# A helical minibinder against a head-tail adaptor protein

A phenylalanine near the N terminus of the target lies amid a patch of tyrosines, leucines and a proline, with charged side chains at its edge. The target is a head-tail adaptor protein from the Terrabacteria group, possibly a single domain of it, and the binder is an 85-residue helical miniprotein. All structures and effects described here come from modelling, and none has been checked by experiment.

Target sequence: MGYFTNLLTQRAVLKTVNGSDSDGRPNIIALDEIDCRIEFKHSLTVNSQGQELTSSGRLYTESVVKVDDILEIKDKEFKVINVNPYYPLADSICAVNEVYFA

Starting binder: SDELLEEALEEIGASEEDAVLMELVFEDVTEFFEDVDLSESQMRNVIMFMFKIGKSMGLSEEEIREVTKNMAEEFAAYFEAKKNQ

Modelled complex:
């Protein structure tokens, strides 16, 4: 049981991406419903290429999320642009991920 | 204990709002981790984690207490299991 389980009361669909398919579209290898806490608020963040981008929102989840995955929230799709893991101890498992999307 | 709180407040460069949050976090961590055998550096890490996540997620006082309690219970179980190895 995670430390945050009772605080993550919202739902999103995580579409795990692994590269591109033959048509150049994201290659979706899994669909999972994740528990989360979502905040739609514009903020500045940095993507995997070091570019400063404006996010449409962020969410917190105990689920594994990677940059370039796709989030479906209320029938809209967003791309994961940054993930900030939080650790309570240096050698512990990640307690929660802060995920920025646009 | 009071020295740890003062060190934490200096580290974050406390605004008034941040100082209120840090004091709340410090109070909860010291209460719930009373019987958990943490080093001073581990205790500092837990306090800083709760401050950072509490601020980032905008957690209420009630939510901070709940997360802190859950974490203390899990750490107590973890360290007890480690003693028996």
């Amino acid at each position: 049981m995670g430390y945050f389980t009772n605080l993550l009361t919202q739902r999103a669909v995580l579409k795990t991406v692994n590269g591109s398919d033959s048509d150049g579209r994201p290659n979706i290898i899994a669909l999972d419903e994740i528990d989360c806490r979502i905040e739609f608020k514009h903020s500045l963040t940095v993507n995997s290429q070091g570019q400063e981008l404006t996010s449409s929102g962020r969410l917190y989840t105990e689920s594994v999320v990677k940059v370039d995955d796709i989030l479906e929230i209320k029938d809209k799709e967003f791309k994961v642009i940054n993930v900030n893991p939080y650790y309570p101890l240096a050698d512990s498992i990640c307690a929660v991920n802060e995920v920025y999307f646009a | 204990s009071d020295e740890l709180l003062e060190e934490a407040l200096e580290e974050i460069g406390a605004s008034e709002e941040d100082a209120v949050l840090m004091e709340l976090v410090f109070e909860d961590v010291t209460e719930f981790f009373e019987d958990v055998d943490l080093s001073e550096s581990q205790m500092r890490n837990v306090i800083m984690f709760m401050f950072k996540i509490g601020k980032s997620m905008g957690l209420s006082e009630e939510e901070i207490r709940e997360v802190t309690k859950n974490m203390a219970e899990e750490f107590a179980a973890y360290f007890e299991a480690k003693k028996n190895q």

In the starting model, binder helix 3 lays F49, I53 and M57 against target F4 and its neighbours, while S56 forms hydrogen bonds with target R58, Y60 and E98. Binder helix 4 runs along target Y3, N6 and L7. Every change is made in the binder, and each variant is compared with the template, the best design up to that point.

## V46A+F49P

As a result of V46A+F49P, predicted affinity falls, and the model finds no reliable binding mode. In the template, F49 of helix 3 rests against target F4, Y86, Y87, P88 and A95, whereas V46 only grazes P88 and L89. Proline removes the aromatic ring and a helical backbone hydrogen bond, making it the likelier cause, although the changes are not separated.

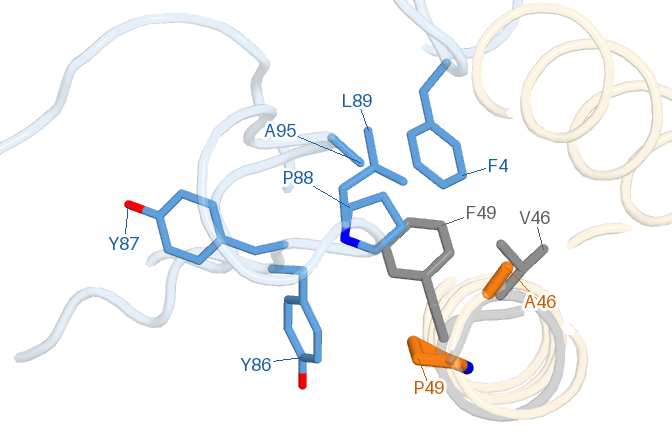
F49P and V46A near target F4, Y86, P88 and L89, with old side chains gray, new ones orange and target residues blue. Here and below, any dashes link polar atoms that lie close in one sampled model; only those that persist from model to model count as bonds in the text.

## I53V+A76G

For the I53V+A76G variant, predicted binding improves, and it becomes the template. I53 in helix 3 contacts target F4, Y60, Y86 and V96; valine, one carbon smaller, keeps only F4 and Y86. Position 76 in helix 4 has no lasting target contact, but nearby N70 now leans against target Y3. The smaller side chain may let the helices settle more closely, though neither change can be credited alone.

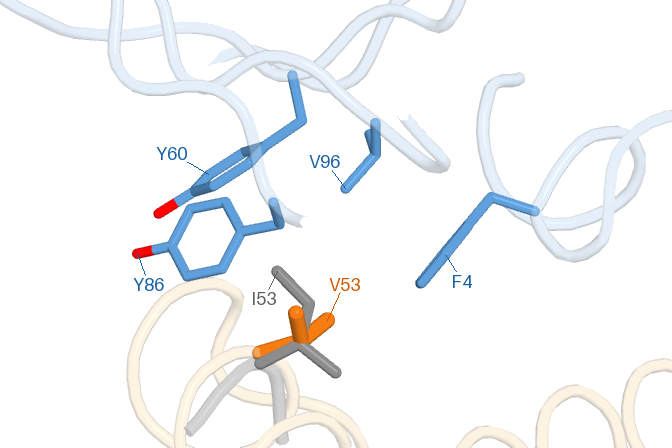
I53V beside target F4, Y60, Y86 and V96.

## Q42W+M57G+E66T

Q42W+M57G+E66T is likely to be severely detrimental to binding, and no dependable complex emerges. In the template, Q42 touches target L89, M57 covers F4 and Y60, and E66 hydrogen-bonds to N6. Glycine plausibly leaves a cavity and loosens helix 3, but the bulky tryptophan or shorter threonine may also contribute.

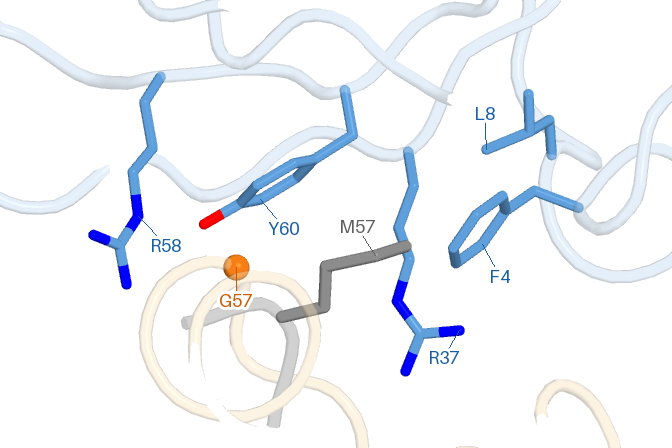
M57G near target F4 and Y60, with the variant superimposed on the earlier pose.

## N45D

The N45D variant is predicted to bind better and is carried forward. Both asparagine and aspartate at this helix 3 position only brush target P88 and L89. The change adds a negative charge with little difference in shape, and the contacts do not explain the gain.

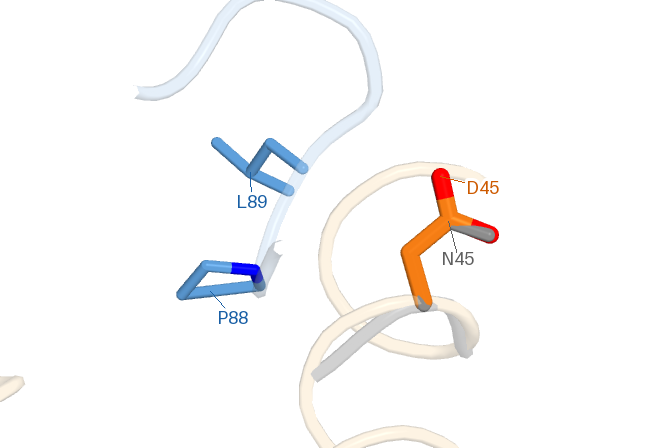
N45D beside target P88 and L89.

## E74L

The E74L variant is expected to lose affinity. Glutamate and leucine both lie against target Y3 from helix 4, so the contact survives. Glutamate can offer its methylene groups to a ring while keeping its charge in water, which may suit this position better than a branched hydrocarbon.

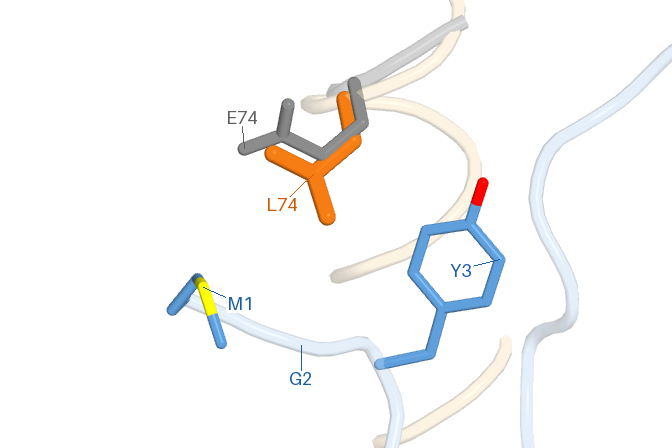
E74L beside target M1, G2 and Y3.

## Q42E+E74L+K82R

Upon Q42E+E74L+K82R, the complex is predicted to form less readily. Position 42 still meets target L89, position 74 still meets Y3, and position 82 stays off the interface. Binder N70, however, no longer packs against Y3. E74L, unfavorable by itself, could account for the decline.

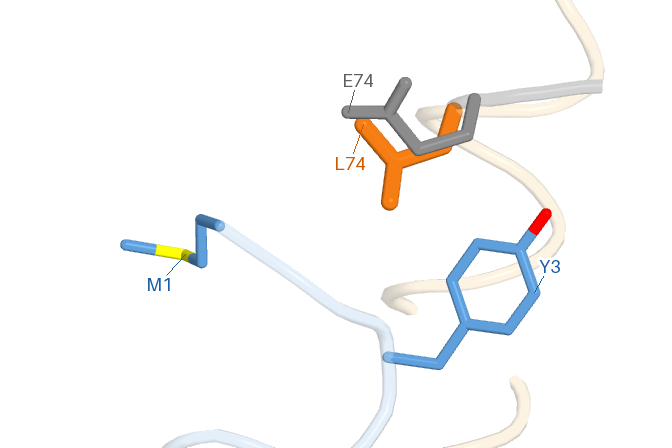
E74L near target M1 and Y3.

## A8L+Y78E+K82R

As a result of A8L+Y78E+K82R, predicted affinity rises, and all three changes enter the template. Neither position 8 in helix 1 nor positions 78 and 82 in helix 4 contact the target steadily, before or after. Binder S56 nevertheless gains a hydrogen bond to target Y86, suggesting an indirect effect on how the helices sit.

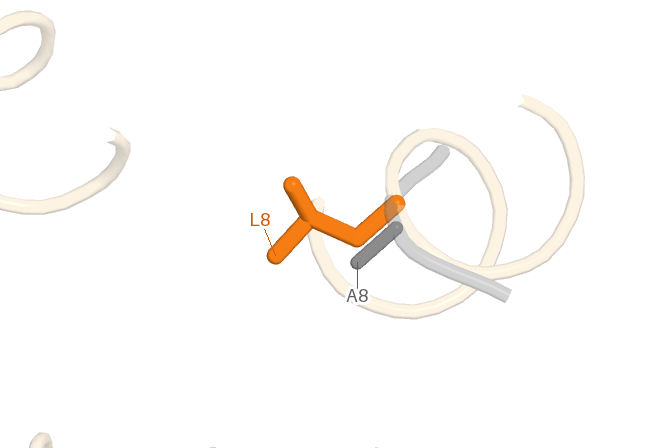
A8L, with no target residue close enough to draw.

## G54S+E73V

For the G54S+E73V variant, modelled binding persists essentially unchanged, and the template is retained. Position 54 in helix 3 and position 73 in helix 4 both neighbour interface residues, but neither engages the target with its old or new residue.

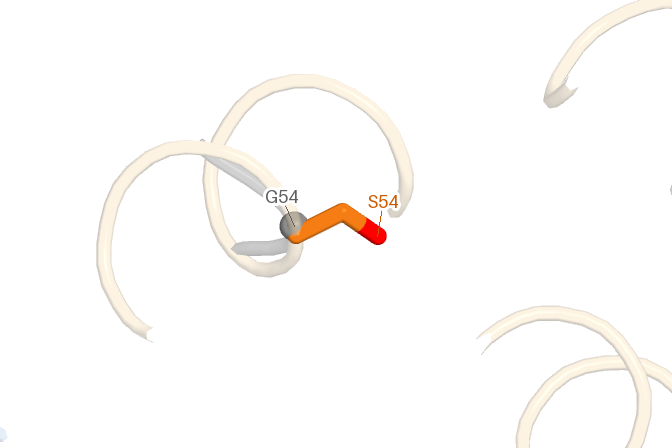
G54S, with no target residue near enough to show.

## Q42E+E74L+F79V

Q42E+E74L+F79V is likely to weaken binding relative to the template. Positions 42 and 74 keep their contacts with target L89 and Y3, and position 79 has no steady partner on the target. Binder F75 gains contact with Y3, but this evidently does not compensate in a variant that again carries E74L.

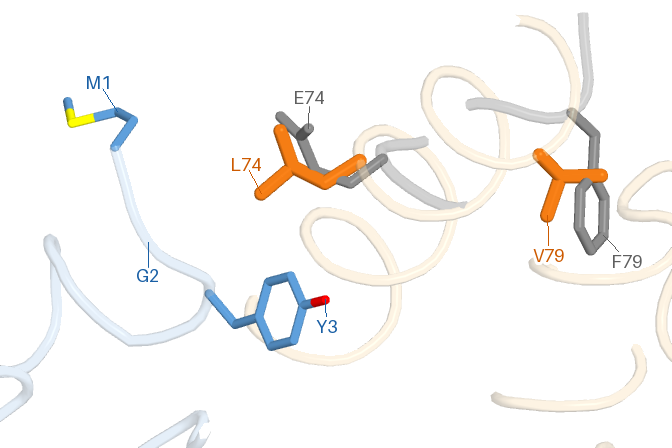
E74L and F79V, with target M1, G2 and Y3.

## E27S+E34P+E74L

The E27S+E34P+E74L variant is predicted to bind less well. Position 27 in helix 2 and position 34 in a loop remain outside the interface, while L74 takes over the contact with target Y3. Three negative charges disappear, but E74L is the simplest explanation.

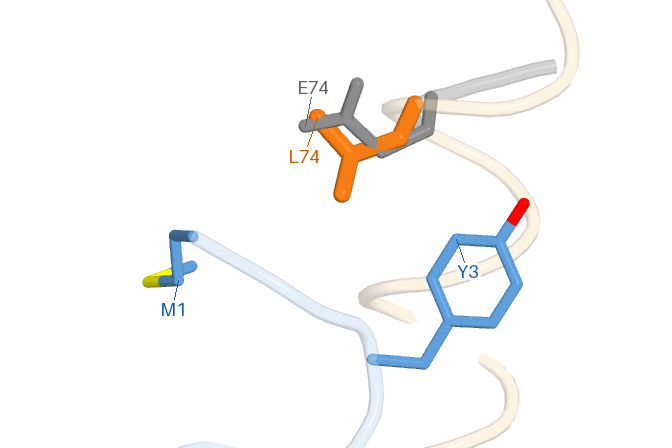
E74L next to target M1 and Y3.

## S60T+E73V

The S60T+E73V variant is expected to keep roughly the template's affinity and is not adopted. Neither position 60, in the loop before helix 4, nor position 73 holds a target contact. Binder V67 loses touch with target L7, at no apparent net cost.

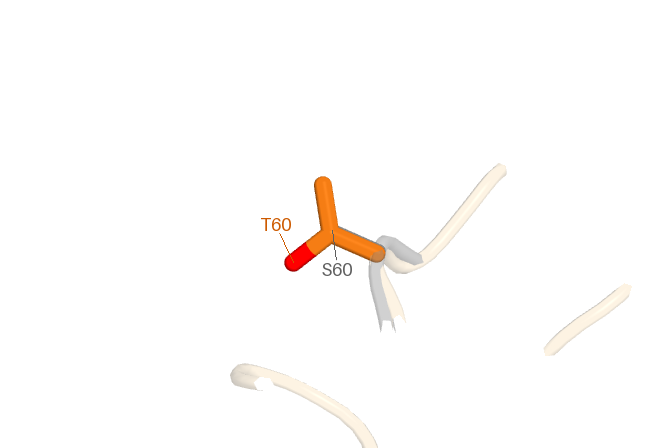
S60T, with no target residue within drawing range.

## F75V

Upon F75V, the complex is predicted to form about as readily, so the template stands. F75 in helix 4 rests against target L89, whereas valine only skims L89 and Y3, and binder N70 loses its packing against Y3. A large ring therefore seems dispensable here.

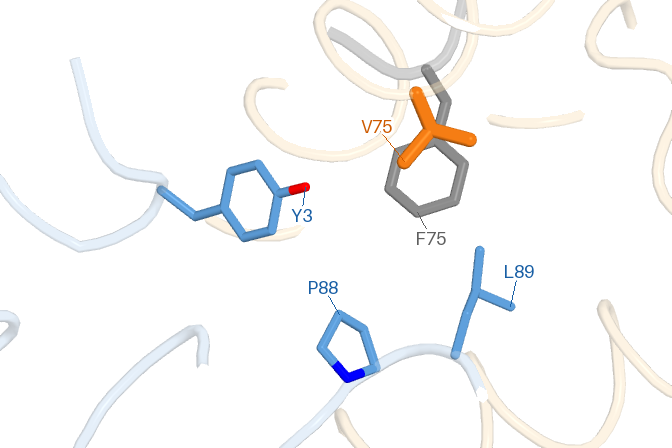
F75V near target Y3, P88 and L89.

## D45Q+E63L+V67A

As a result of D45Q+E63L+V67A, predicted affinity drops sharply. Q45 engages target L89 and hydrogen-bonds to the A90 backbone, both of which aspartate only grazes. In helix 4, however, L63 keeps contact with target L7 but forfeits the salt bridge to R37, and A67 reaches F4 but no longer L7.

Binder M57 also shifts from target F4 to L7, and the hydrogen bonds from S56 to target Y86 and from N70 to the Y3 backbone vanish. The new contacts apparently cannot offset these losses, which cannot be assigned to any one change.

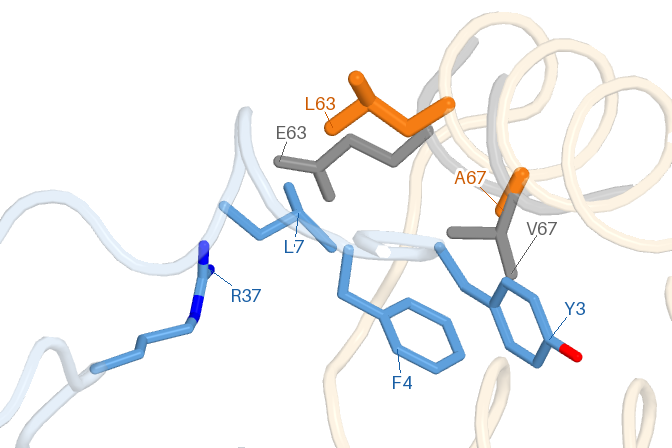
V67A and E63L beside target Y3, F4, L7 and R37.

## F49Y+E66S+N70L

For the F49Y+E66S+N70L variant, binding probably deteriorates greatly. Y49 keeps most of the phenylalanine's contacts but loses target A95. S66 no longer reaches target N6, and L70 touches Y3 but has no amide to bond with its backbone. Binder M71 also leaves target P88. Two lost hydrogen bonds and a hydroxyl added to a largely nonpolar site may all play a part.

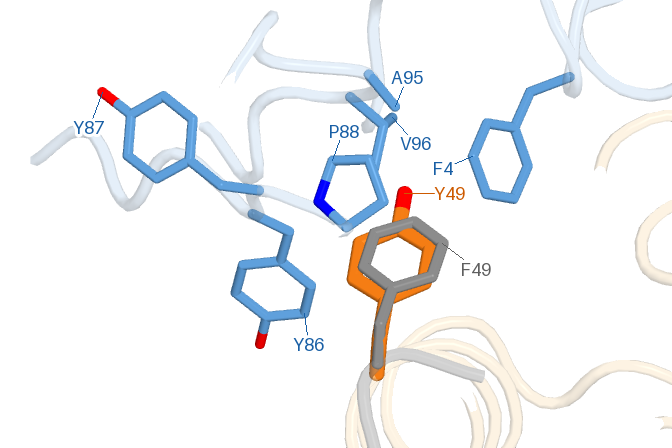
F49Y among target F4, Y86, Y87, P88, A95 and V96.

## E73V

E73V is likely to be neutral for binding and is not carried forward. Neither side chain contacts the target steadily, in keeping with the earlier variants containing this change. Adjacent position 74 does meet the target, and there a hydrophobic replacement is unfavorable.

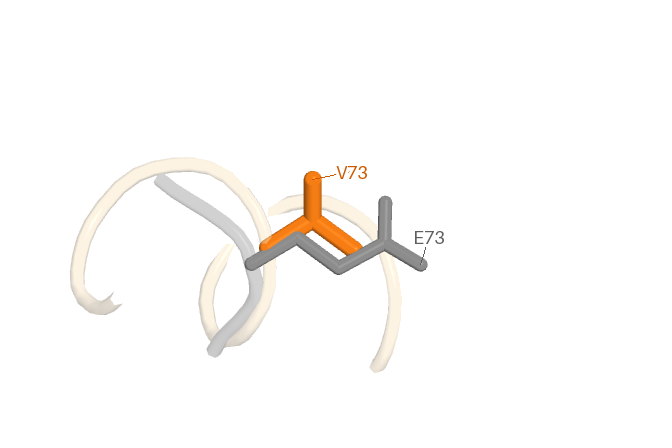
E73V, with no target residue close enough to appear.

## D45V+M57Y+F75L

The D45V+M57Y+F75L variant is predicted to bind far worse, with no well-defined complex. It removes the aspartate near target P88, L89 and A90, and replaces the ring against L89 with leucine. Since position 75 tolerates valine, suspicion falls more on D45V and on M57Y, whose rigid ring may not fit where flexible methionine meets target F4 and Y60.

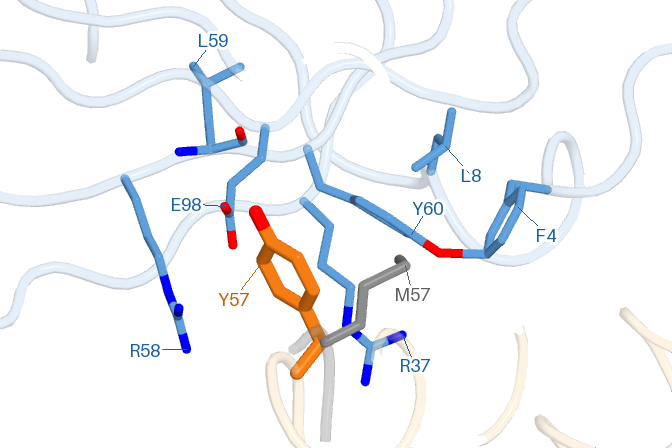
M57Y near target F4, R58 and Y60.

## D45G+F49K+E66D

The D45G+F49K+E66D variant is expected to lose much of its affinity. G45 only brushes target P88. K49 keeps target Y87 and P88 but gives up F4, Y86 and A95, and the shorter D66 loses the hydrogen bond to N6. Lysine is probably a poor substitute for a ring in this patch, although its effect is not isolated.

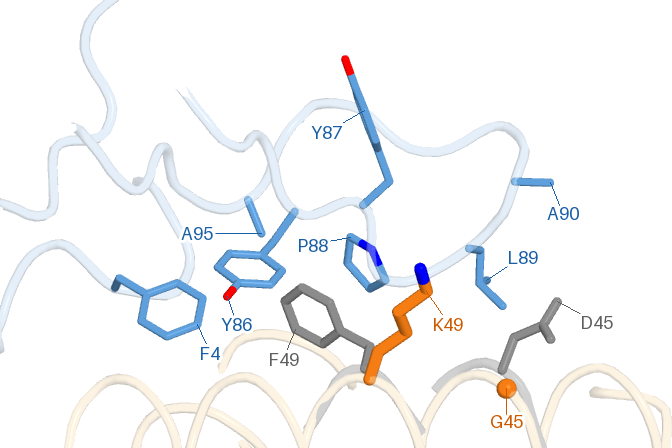
F49K and D45G near target F4, Y86, Y87, P88 and A95.

## What the target wants from a binder

The best design carries A8L+N45D+I53V+A76G+Y78E+K82R. Its modelled interface is well defined, and its predicted binding is far better than that of the starting binder.

Final binder: SDELLEELLEEIGASEEDAVLMELVFEDVTEFFEDVDLSESQMRDVIMFMFKVGKSMGLSEEEIREVTKNMAEEFGAEFEARKNQ

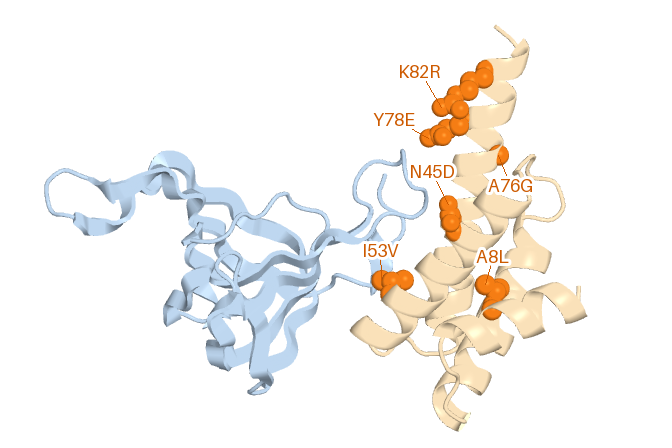
The final complex, with the target pale blue, the binder pale orange and side chains that differ from the start as orange spheres.

The predictions favor a nonpolar centre around target F4, formed in the binder by phenylalanine at 49, methionine at 57 and compact valines at 53 and 67, with M71 against target Y3 and P88. Around it they favor polar groups of the right reach: S56 for target R58, Y60, Y86 and E98, E63 for R37, E66 for N6, and N70 for the Y3 backbone. Much of this evidence comes from combined changes, so individual contributions remain uncertain.

Single changes support aspartate over asparagine at binder position 45 and glutamate over leucine at 74, while 73 and 75 tolerate valine. The predictions argue against combinations that replace F49 or M57, shorten E66, or strip the polar groups from E63 and N70.